Nanobody design against a bacterial cyclic nucleotide-binding domain

A protein surface that mixes nonpolar side chains, exposed backbone and scattered charges poses a chemical dilemma. Covering its nonpolar parts is favorable, but any polar group buried along the way loses its water and needs a new partner. Such a site, made of loops and neighboring strands, was presented by the target here, a cyclic nucleotide-binding domain-containing protein from Alphaproteobacteria. The binder was a nanobody of 121 residues. All structures and binding effects described here came from computation, and none from measurement.

Target sequence: MKLPLPVDQFIRHQPRLVISQGLPVISAGIATDQAYYLMSGKAKDISASRVKKAFDAGDMISFVAFLALDSYATDVIAKTRCEVLAIPRHVIEDQWGSEDIASWVFACSMASDVVKKQNPTMVDYVK

Starting nanobody: QVQLQESGGGLVQPGGSLRLSCAASGRISSTYLMSWFRQAPGKEREFVATARWSSDNTFYADSVQGRFTVSRDNAKNTVYLQMNSLKPEDTAVYYCAIKDVRYPSEEYLYWGQGTQVTVSS

Here is the predicted structure of the unmutated complex.
């Protein structure tokens, strides 16, 4: 999922993380307290049930899970050396919600529906 | 307080196979990511493969994909690297390492001492 153009400006003020090949960007069971934006490199969701979950520069990594779940559900590994921004939840909520609360509520609702349809066993973990 | 010991290295002809073991002493947490690295003389350490201790999720470097397989035996606290169709380019000291996925640091918590693999005709 790509960020809307206006949000890109706020990403520049978040701390950068350098993640070496083979290390996790996102791990299953870790709280969705932060969203992750891929600045450079390539990352891959290595869960056996999810083919074609690759991420390139400009992608928000597993953003549907961030919006819909209290904890990430899959492991995403740096396929190459990656630079990522770790964006605290409140930064995204404050910026998006303060500018367009209806759009934010809609995005969270759609993410919840996607998770429920793709993973019926995860219904109990959807916000 | 985890100690790692690799074994199973040796000399093998091109096209051959070896199985490396990485035995861990101490408690292995479900949040651990166990990885294999290798280092040839004069080269930088290179990522080979990784597996989550608590799941079947695995990931391989492109250079070994399809030839190497990571597996684990939780009862023995041991991770294996099955290496098939070995090439001279696979010659290196192989290390296993543990990362705790709960912490964002790039540093691995524990490293083994290494086992030599030599592929030569």
């Amino acid at each position: 999922m790509k960020l809307p153009l206006p949000v890109d400006q706020f990403i520049r003020h978040q701390p950068r993380l350098v993640i070496s090949q083979g290390l996790p960007v996102i791990s299953a069971g870790i709280a969705t307290d932060q969203a992750y934006y891929l600045m450079s490199g390539k990352a891959k969701d290595i869960s056996a049930s999810r083919v074609k979950k690759a991420f390139d520069a400009g992608d928000m990594i597993s953003f549907v899970a961030f919006l819909a779940l209290d904890s990430y559900a899959t492991d995403v590994i740096a396929k190459t050396r990656c630079e990522v921004l770790a964006i605290p939840r409140h930064v995204i909520e404050d910026q998006w919600g303060s500018e367009d609360i209806a759009s934010w509520v809609f995005a969270c609702s759609m993410a919840s529906d996607v998770v429920k349809k793709q993973n019926p066993t995860m219904v109990d973990y959807v916000k | 307080q985890v100690q790692l010991q690799e074994s199973g290295g040796g000399l093998v002809q091109p096209g051959g196979s070896l199985r490396l073991s990485c035995a861990a002493s101490g408690r292995i947490s479900s949040t651990y990511l166990m990885s294999w690295f290798r280092q040839a003389p004069g080269k930088e350490r290179e990522f080979v493969a990784t597996a989550r201790w608590s799941s079947d999720n695995t990931f391989y470097a492109d250079s070994v994909q399809g030839r190497f397989t990571v597996s684990r035996d939780n009862a023995k606290n041991t991770v294996y690297l099955q290496m098939n169709s070995l090439k001279p380019e696979d010659t290196a000291v192989y290390y296993c390492a543990i990362k705790d996925v709960r912490y964002p640091s790039e540093e691995y918590l524990y490293w083994g001492q290494g086992t030599q693999v030599t592929v030569s005709s």

Residues are numbered sequentially along each chain, without an antibody numbering scheme. At the start, the nanobody's Leu33, Phe47, Lys99, Val101, Glu106 and Tyr108 gathered around the target loop running from Gln21 to Ser27. Its Arg52, Asn57 and Phe59 met an adjoining patch that included target Ile46, Asp75 and Ile77. Each round made substitutions in the template, the best design up to that point, and was judged against it.

Round 1. Lys99→His and Val101→Ile, both in CDR3, together improved predicted binding. Lys99 had rested against target Leu23, whereas His99 reached Pro24 as well. Ile101 kept valine's contact with target Ser27 but let go of Pro24. Elsewhere, binder Ser105 gained packing on target Ile19 and a backbone hydrogen bond with Ser20, binder Asp62 paired with target Lys79, and binder Glu106 left Leu23. A largely neutral ring may suit this nonpolar loop better than a charged lysine, although neither substitution was tested alone. The pair became part of the template.

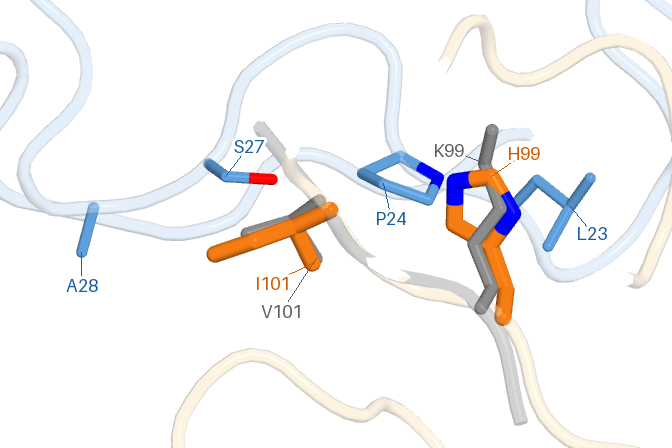
Lys99→His and Val101→Ile near target Leu23, Pro24, Ser27 and Ala28, with old side chains in gray, new ones in orange and target residues in blue. In every panel, a dashed line is a polar contact in that particular model; the discussion ignores those that don't recur across predictions.

Round 2. Phe59→Ile, in CDR2, reduced predicted binding. Isoleucine touched target Ile46, Ile77 and Lys79 as phenylalanine had, and added Lys44. However, binder Asn57 traded its hydrogen bond to target Asp75 for one to the Ser47 backbone, and binder Ser105 lost its new contacts. A flat ring probably seated the nanobody on this patch better than a branched chain did. Phe59 stayed.

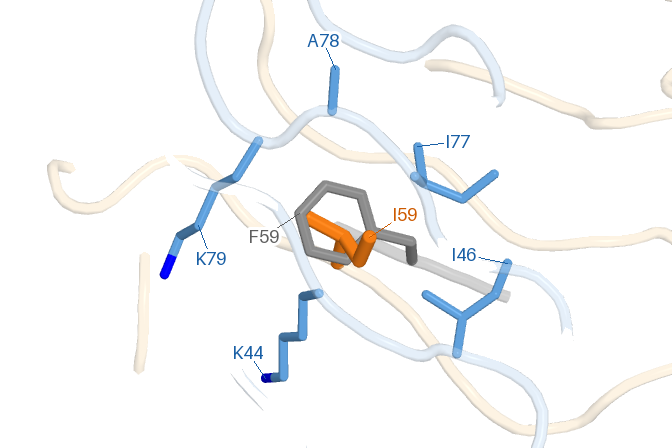
Phe59→Ile beside target Lys44, Ile46, Ile77 and Lys79.

Round 3. With Ser105→Asp, in CDR3, predicted binding was reduced. Serine had nestled among target Ile19, Leu23 and Pro24, hydrogen bonding to the backbone of Ser20 and Pro24. Aspartate touched only Leu17, and the backbone of binder Glu106 lost its bond to Ser20. A carboxylate is costly to strip of water and cannot donate a hydrogen bond to a carbonyl, which may explain the poor fit. Serine was kept.

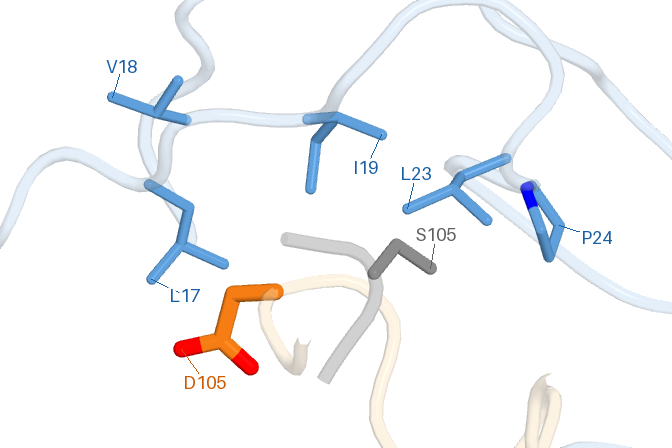
Ser105→Asp with target Leu17, Val18, Ile19, Leu23 and Pro24.

Round 4. Phe59→Asn in CDR2 and Ser105→Met in CDR3 greatly reduced predicted binding. The complex could no longer be modelled with confidence, so no new contacts could be assigned. One substitution removed the ring from target Ile46 and Ile77, and the other put a long side chain where a small hydroxyl had met target backbone. Either could have been responsible, and both were discarded.

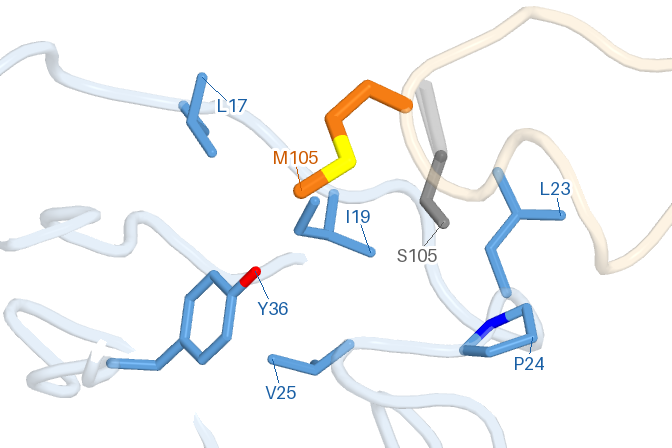
Ser105→Met shown with target Leu17, Ile19, Leu23, Pro24, Val25 and Tyr36.

Round 5. Leu33→Val in CDR1, combined with Leu109→Phe in CDR3, reduced predicted binding. Leu33 had lain against target Pro24, but the shorter valine found no lasting partner. Phe109 reached target Leu23, where leucine had made no consistent contact. The nanobody also adopted a different pose, so the loss could not be traced to one position. The template did not change.

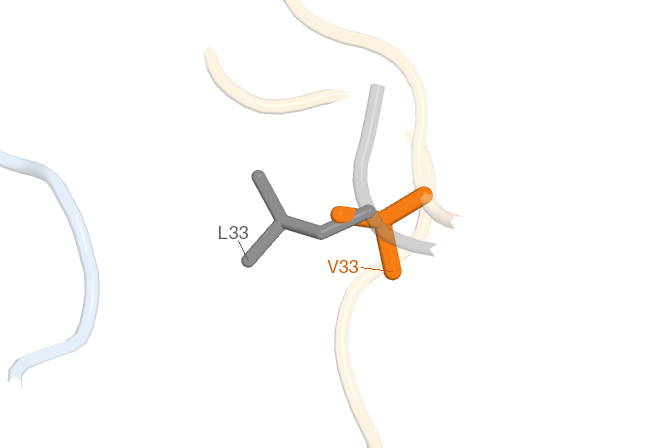
Leu33→Val, with the old binder laid onto the new pose and no target residue near enough to draw.

Round 6. Arg52→Met, in CDR2, improved predicted binding. Arginine had formed a salt bridge with target Asp75, and methionine simply packed against that residue. Binder Thr50 gained a hydrogen bond to the target Gly22 backbone, and Phe59 settled against Gly22, while the gains made by Asp62 and Ser105 in round 1 disappeared. Exposed salt bridges often contribute little because water competes for both charges, and a flexible nonpolar chain may have let CDR2 fit more snugly. Met52 entered the template.

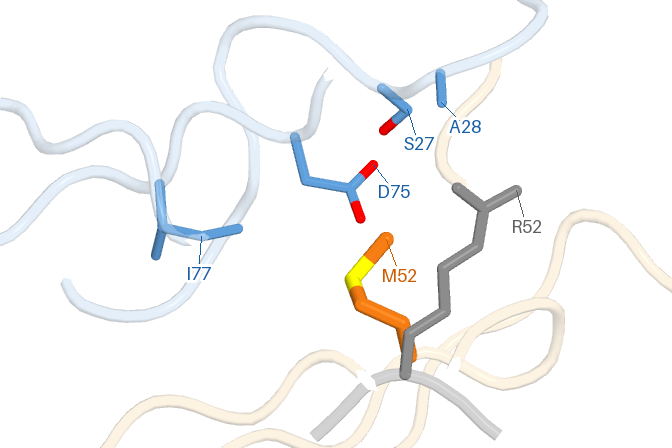
Arg52→Met near target Ser27, Ala28, Asp75 and Ile77.

Round 7. Thr50→Ser, in CDR2, sharply reduced predicted binding. Threonine had been hydrogen bonded to the target Gly22 backbone, and the serine variant gave no reliable pose. Since serine retains the hydroxyl, that bond alone did not explain the result. Threonine's methyl group may have filled space or held the side chain in place. Thr50 remained.

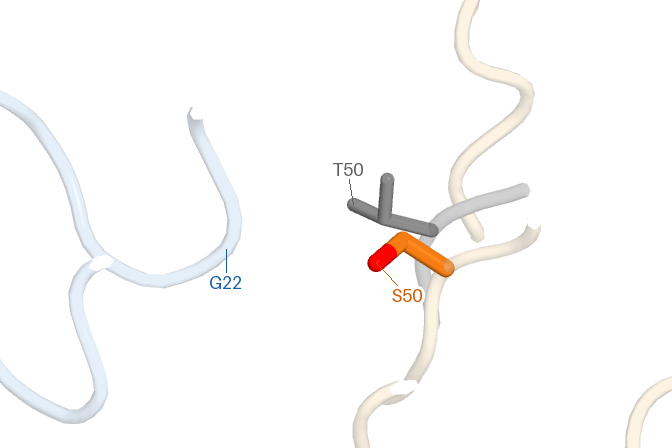
Thr50→Ser next to target Gly22.

Round 8. Thr50→Glu, at the same CDR2 position, reduced predicted binding by a wide margin. Again no trustworthy pose emerged. Glutamate would have brought a longer, charged side chain toward target Gly22, Leu23 and Ile77. Taken with the serine result, this suggested a need for threonine's compact, branched shape, and threonine was retained.

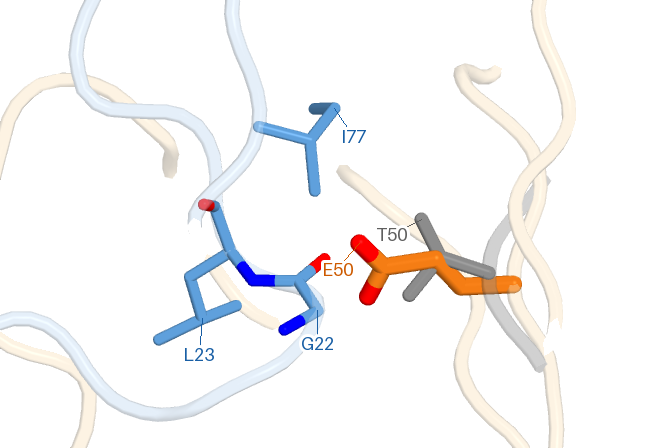
Thr50→Glu, with the variant laid onto the earlier design's pose, beside target Gly22, Leu23 and Ile77.

Round 9. After Ser55→Ala in CDR2 and Ser105→Thr in CDR3, predicted binding was much reduced. Ser55 had donated a hydrogen bond to target Asp75, which alanine could not do. Thr105 only grazed target Val18 and Ile19, as serine did in this template, and binder Glu106 gained contact with target Ser20. Leaving Asp75 without that partner was a plausible cause, but the effect of threonine could not be separated from it. Neither was adopted.

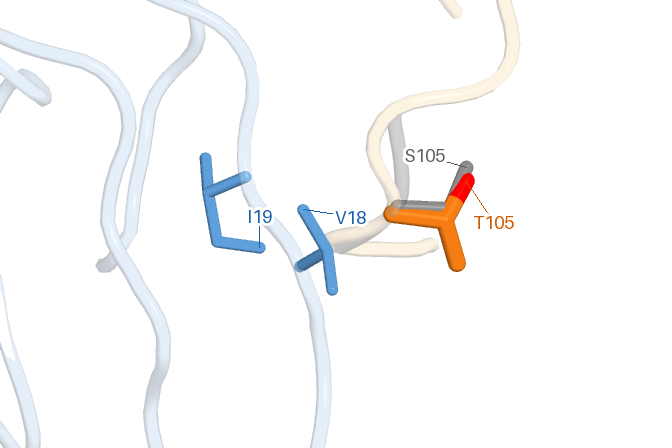
Ser105→Thr near target Val18 and Ile19.

Round 10. Arg102→Phe and Leu109→Pro, both in CDR3, reduced predicted binding. Phe102 packed against target Ile30, which arginine had merely brushed, while position 109 had no stable target contact before or after. The contacts therefore did not explain the loss. Proline might have distorted the base of the loop, but it was not tested alone. The pair was dropped.

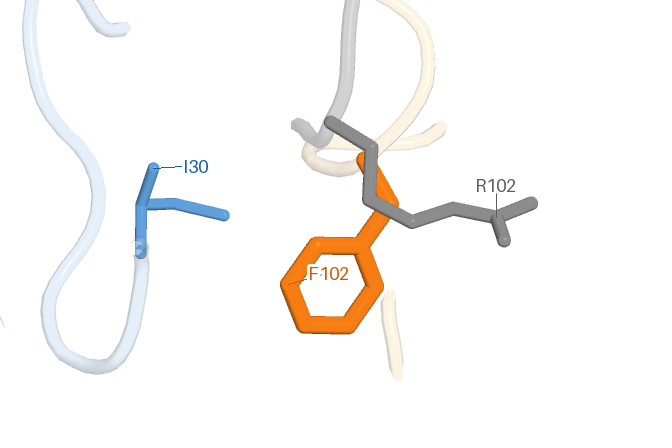
Arg102→Phe beside target Ile30.

Round 11. Thr58→Ile, in CDR2, left predicted binding essentially unchanged. Both side chains made only glancing contact with target Ile46, so exchanging a hydroxyl for hydrocarbon at this edge apparently mattered little. The template stood.

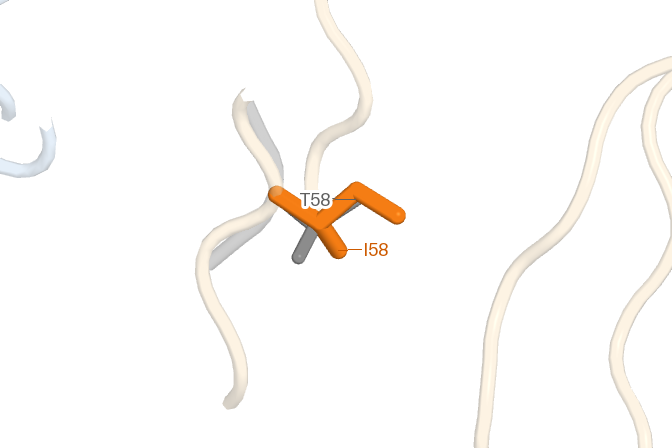
Thr58→Ile, with no target residue close enough to be drawn.

Round 12. Predicted binding after Pro104→Ala, in CDR3, was reduced. Proline had lightly touched target Leu17, Ile19, Pro24, Val25 and Tyr36, and of these alanine kept only Leu17. The ring probably both fitted this shallow nonpolar surface and stiffened the loop. Pro104 was kept.

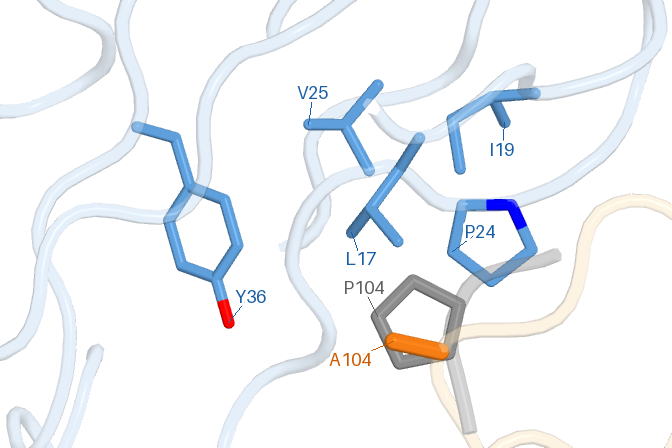
Pro104→Ala among target Leu17, Ile19, Pro24, Val25 and Tyr36.

Round 13. Thr58→Phe, in CDR2, improved predicted binding. Like threonine and isoleucine, phenylalanine scarcely touched target Ile46, so its own contacts offered no explanation. Binder Asn57, however, now packed on target Ser47, and binder Glu106 on target Ser20. The ring may have acted indirectly, adjusting how the nanobody sat in a way isoleucine had not. Phe58 was carried forward.

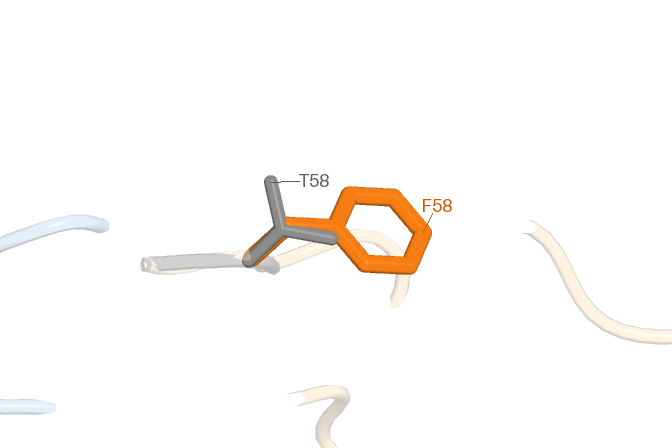
Thr58→Phe, without any target residue in drawing range.

Round 14. Leu33→Ile in CDR1 and Arg102→Tyr in CDR3 jointly improved predicted binding. Ile33 held on to target Pro24 but gave up Leu23, and Tyr102 packed on target Ile30, which arginine had hardly reached. The pose shifted, bringing framework Phe37 onto target Ser20 and Leu23, and framework Phe47 onto Leu23. Binder Thr50 and Ser55 lost their hydrogen bonds, and Asn57 left target Ile46. Broader nonpolar packing seemingly outweighed these losses. Neither substitution could be credited alone, particularly as Phe102 had also reached Ile30 in round 10. Both joined the template.

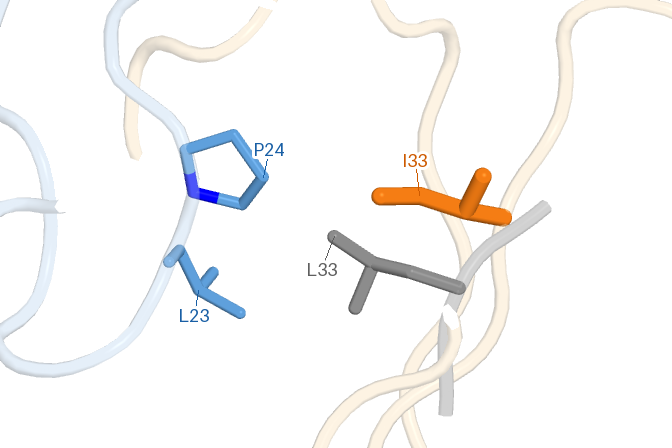
Leu33→Ile beside target Leu23 and Pro24.

Round 15. Pro104→Leu, in CDR3, reduced predicted binding. Proline had by now packed against target Ile19. Leucine lay against Leu17 and Val25 instead, and binder Phe59 regained target Ile46. Because both a smaller and a larger nonpolar residue had fared worse, proline's shape or backbone restraint appeared to matter more than bulk. Proline stayed.

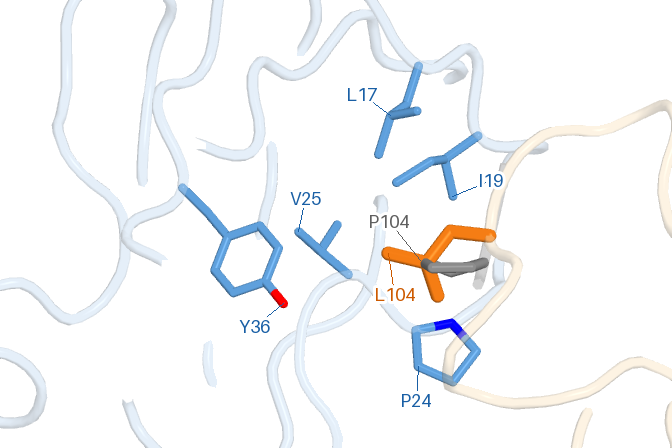
Pro104→Leu with target Leu17, Ile19, Pro24, Val25 and Tyr36.

Round 16. Met52→His, in CDR2, reduced predicted binding. Methionine had spanned target Pro24, Asp75 and Ile77, whereas histidine made no persistent contact. Binder Phe59 moved from target Gly22 to Ile46, binder Trp53 left target Gly29, and binder Glu106 left target Ser20. With arginine also inferior, this position seemed to suit a pliable nonpolar chain better than a polar partner for Asp75. Met52 was retained.

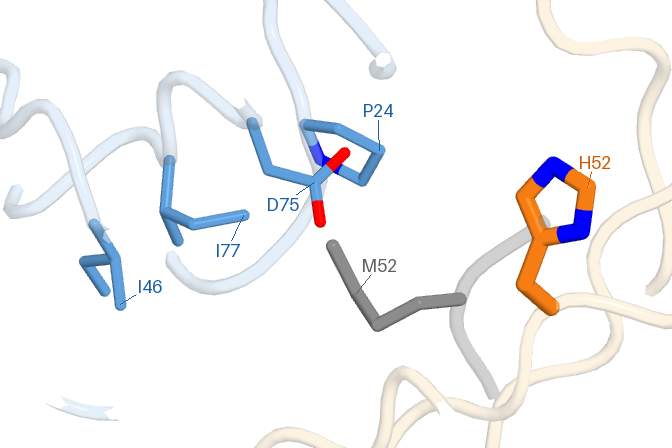
Met52→His near target Pro24, Ile46, Asp75 and Ile77.

The best design overall was the template from round 14, carrying Leu33→Ile, Arg52→Met, Thr58→Phe, Lys99→His, Val101→Ile and Arg102→Tyr. Its predicted binding was greatly improved over the start, and its interface was modelled with confidence.

Final nanobody: QVQLQESGGGLVQPGGSLRLSCAASGRISSTYIMSWFRQAPGKEREFVATAMWSSDNFFYADSVQGRFTVSRDNAKNTVYLQMNSLKPEDTAVYYCAIHDIYYPSEEYLYWGQGTQVTVSS

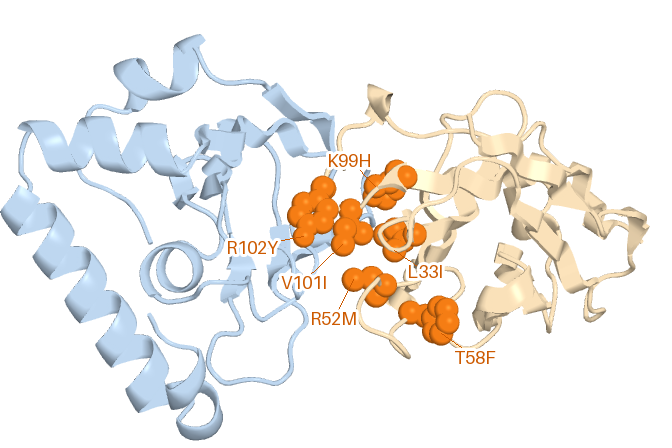
The whole final complex, with the target in pale blue, the binder in pale orange and side chains that differ from the start as orange spheres.

The predictions favored a binder that enclosed the target's Gln21 to Pro24 loop in mostly uncharged side chains. Binder Phe37, Phe47, Thr50, His99 and Leu109 surrounded Leu23, while Ile33 and Met52 covered Pro24. Met52 and Phe59 lay on target Ile77, Trp53 on Gly29, and Ile101 and Tyr102 on Ile30. In CDR3, Pro104 packed on target Ile19, and Ser105 and Glu106 hydrogen bonded to the backbone of the target strand at Val18. Glu106 also bonded to target Ser20 and formed a salt bridge with Arg81.

Where single substitutions were compared, the predictions preferred threonine at binder position 50, flexible and nonpolar methionine at 52, aromatic rings at 58 and 59, proline at 104 and small, neutral serine at 105. Preferences at 33, 55, 99, 101, 102 and 109 rested only on paired changes. The calculations argued against placing a carboxylate at 50 or 105, trimming Thr50, replacing Pro104, or choosing arginine or histidine at 52 merely because target Asp75 lay nearby.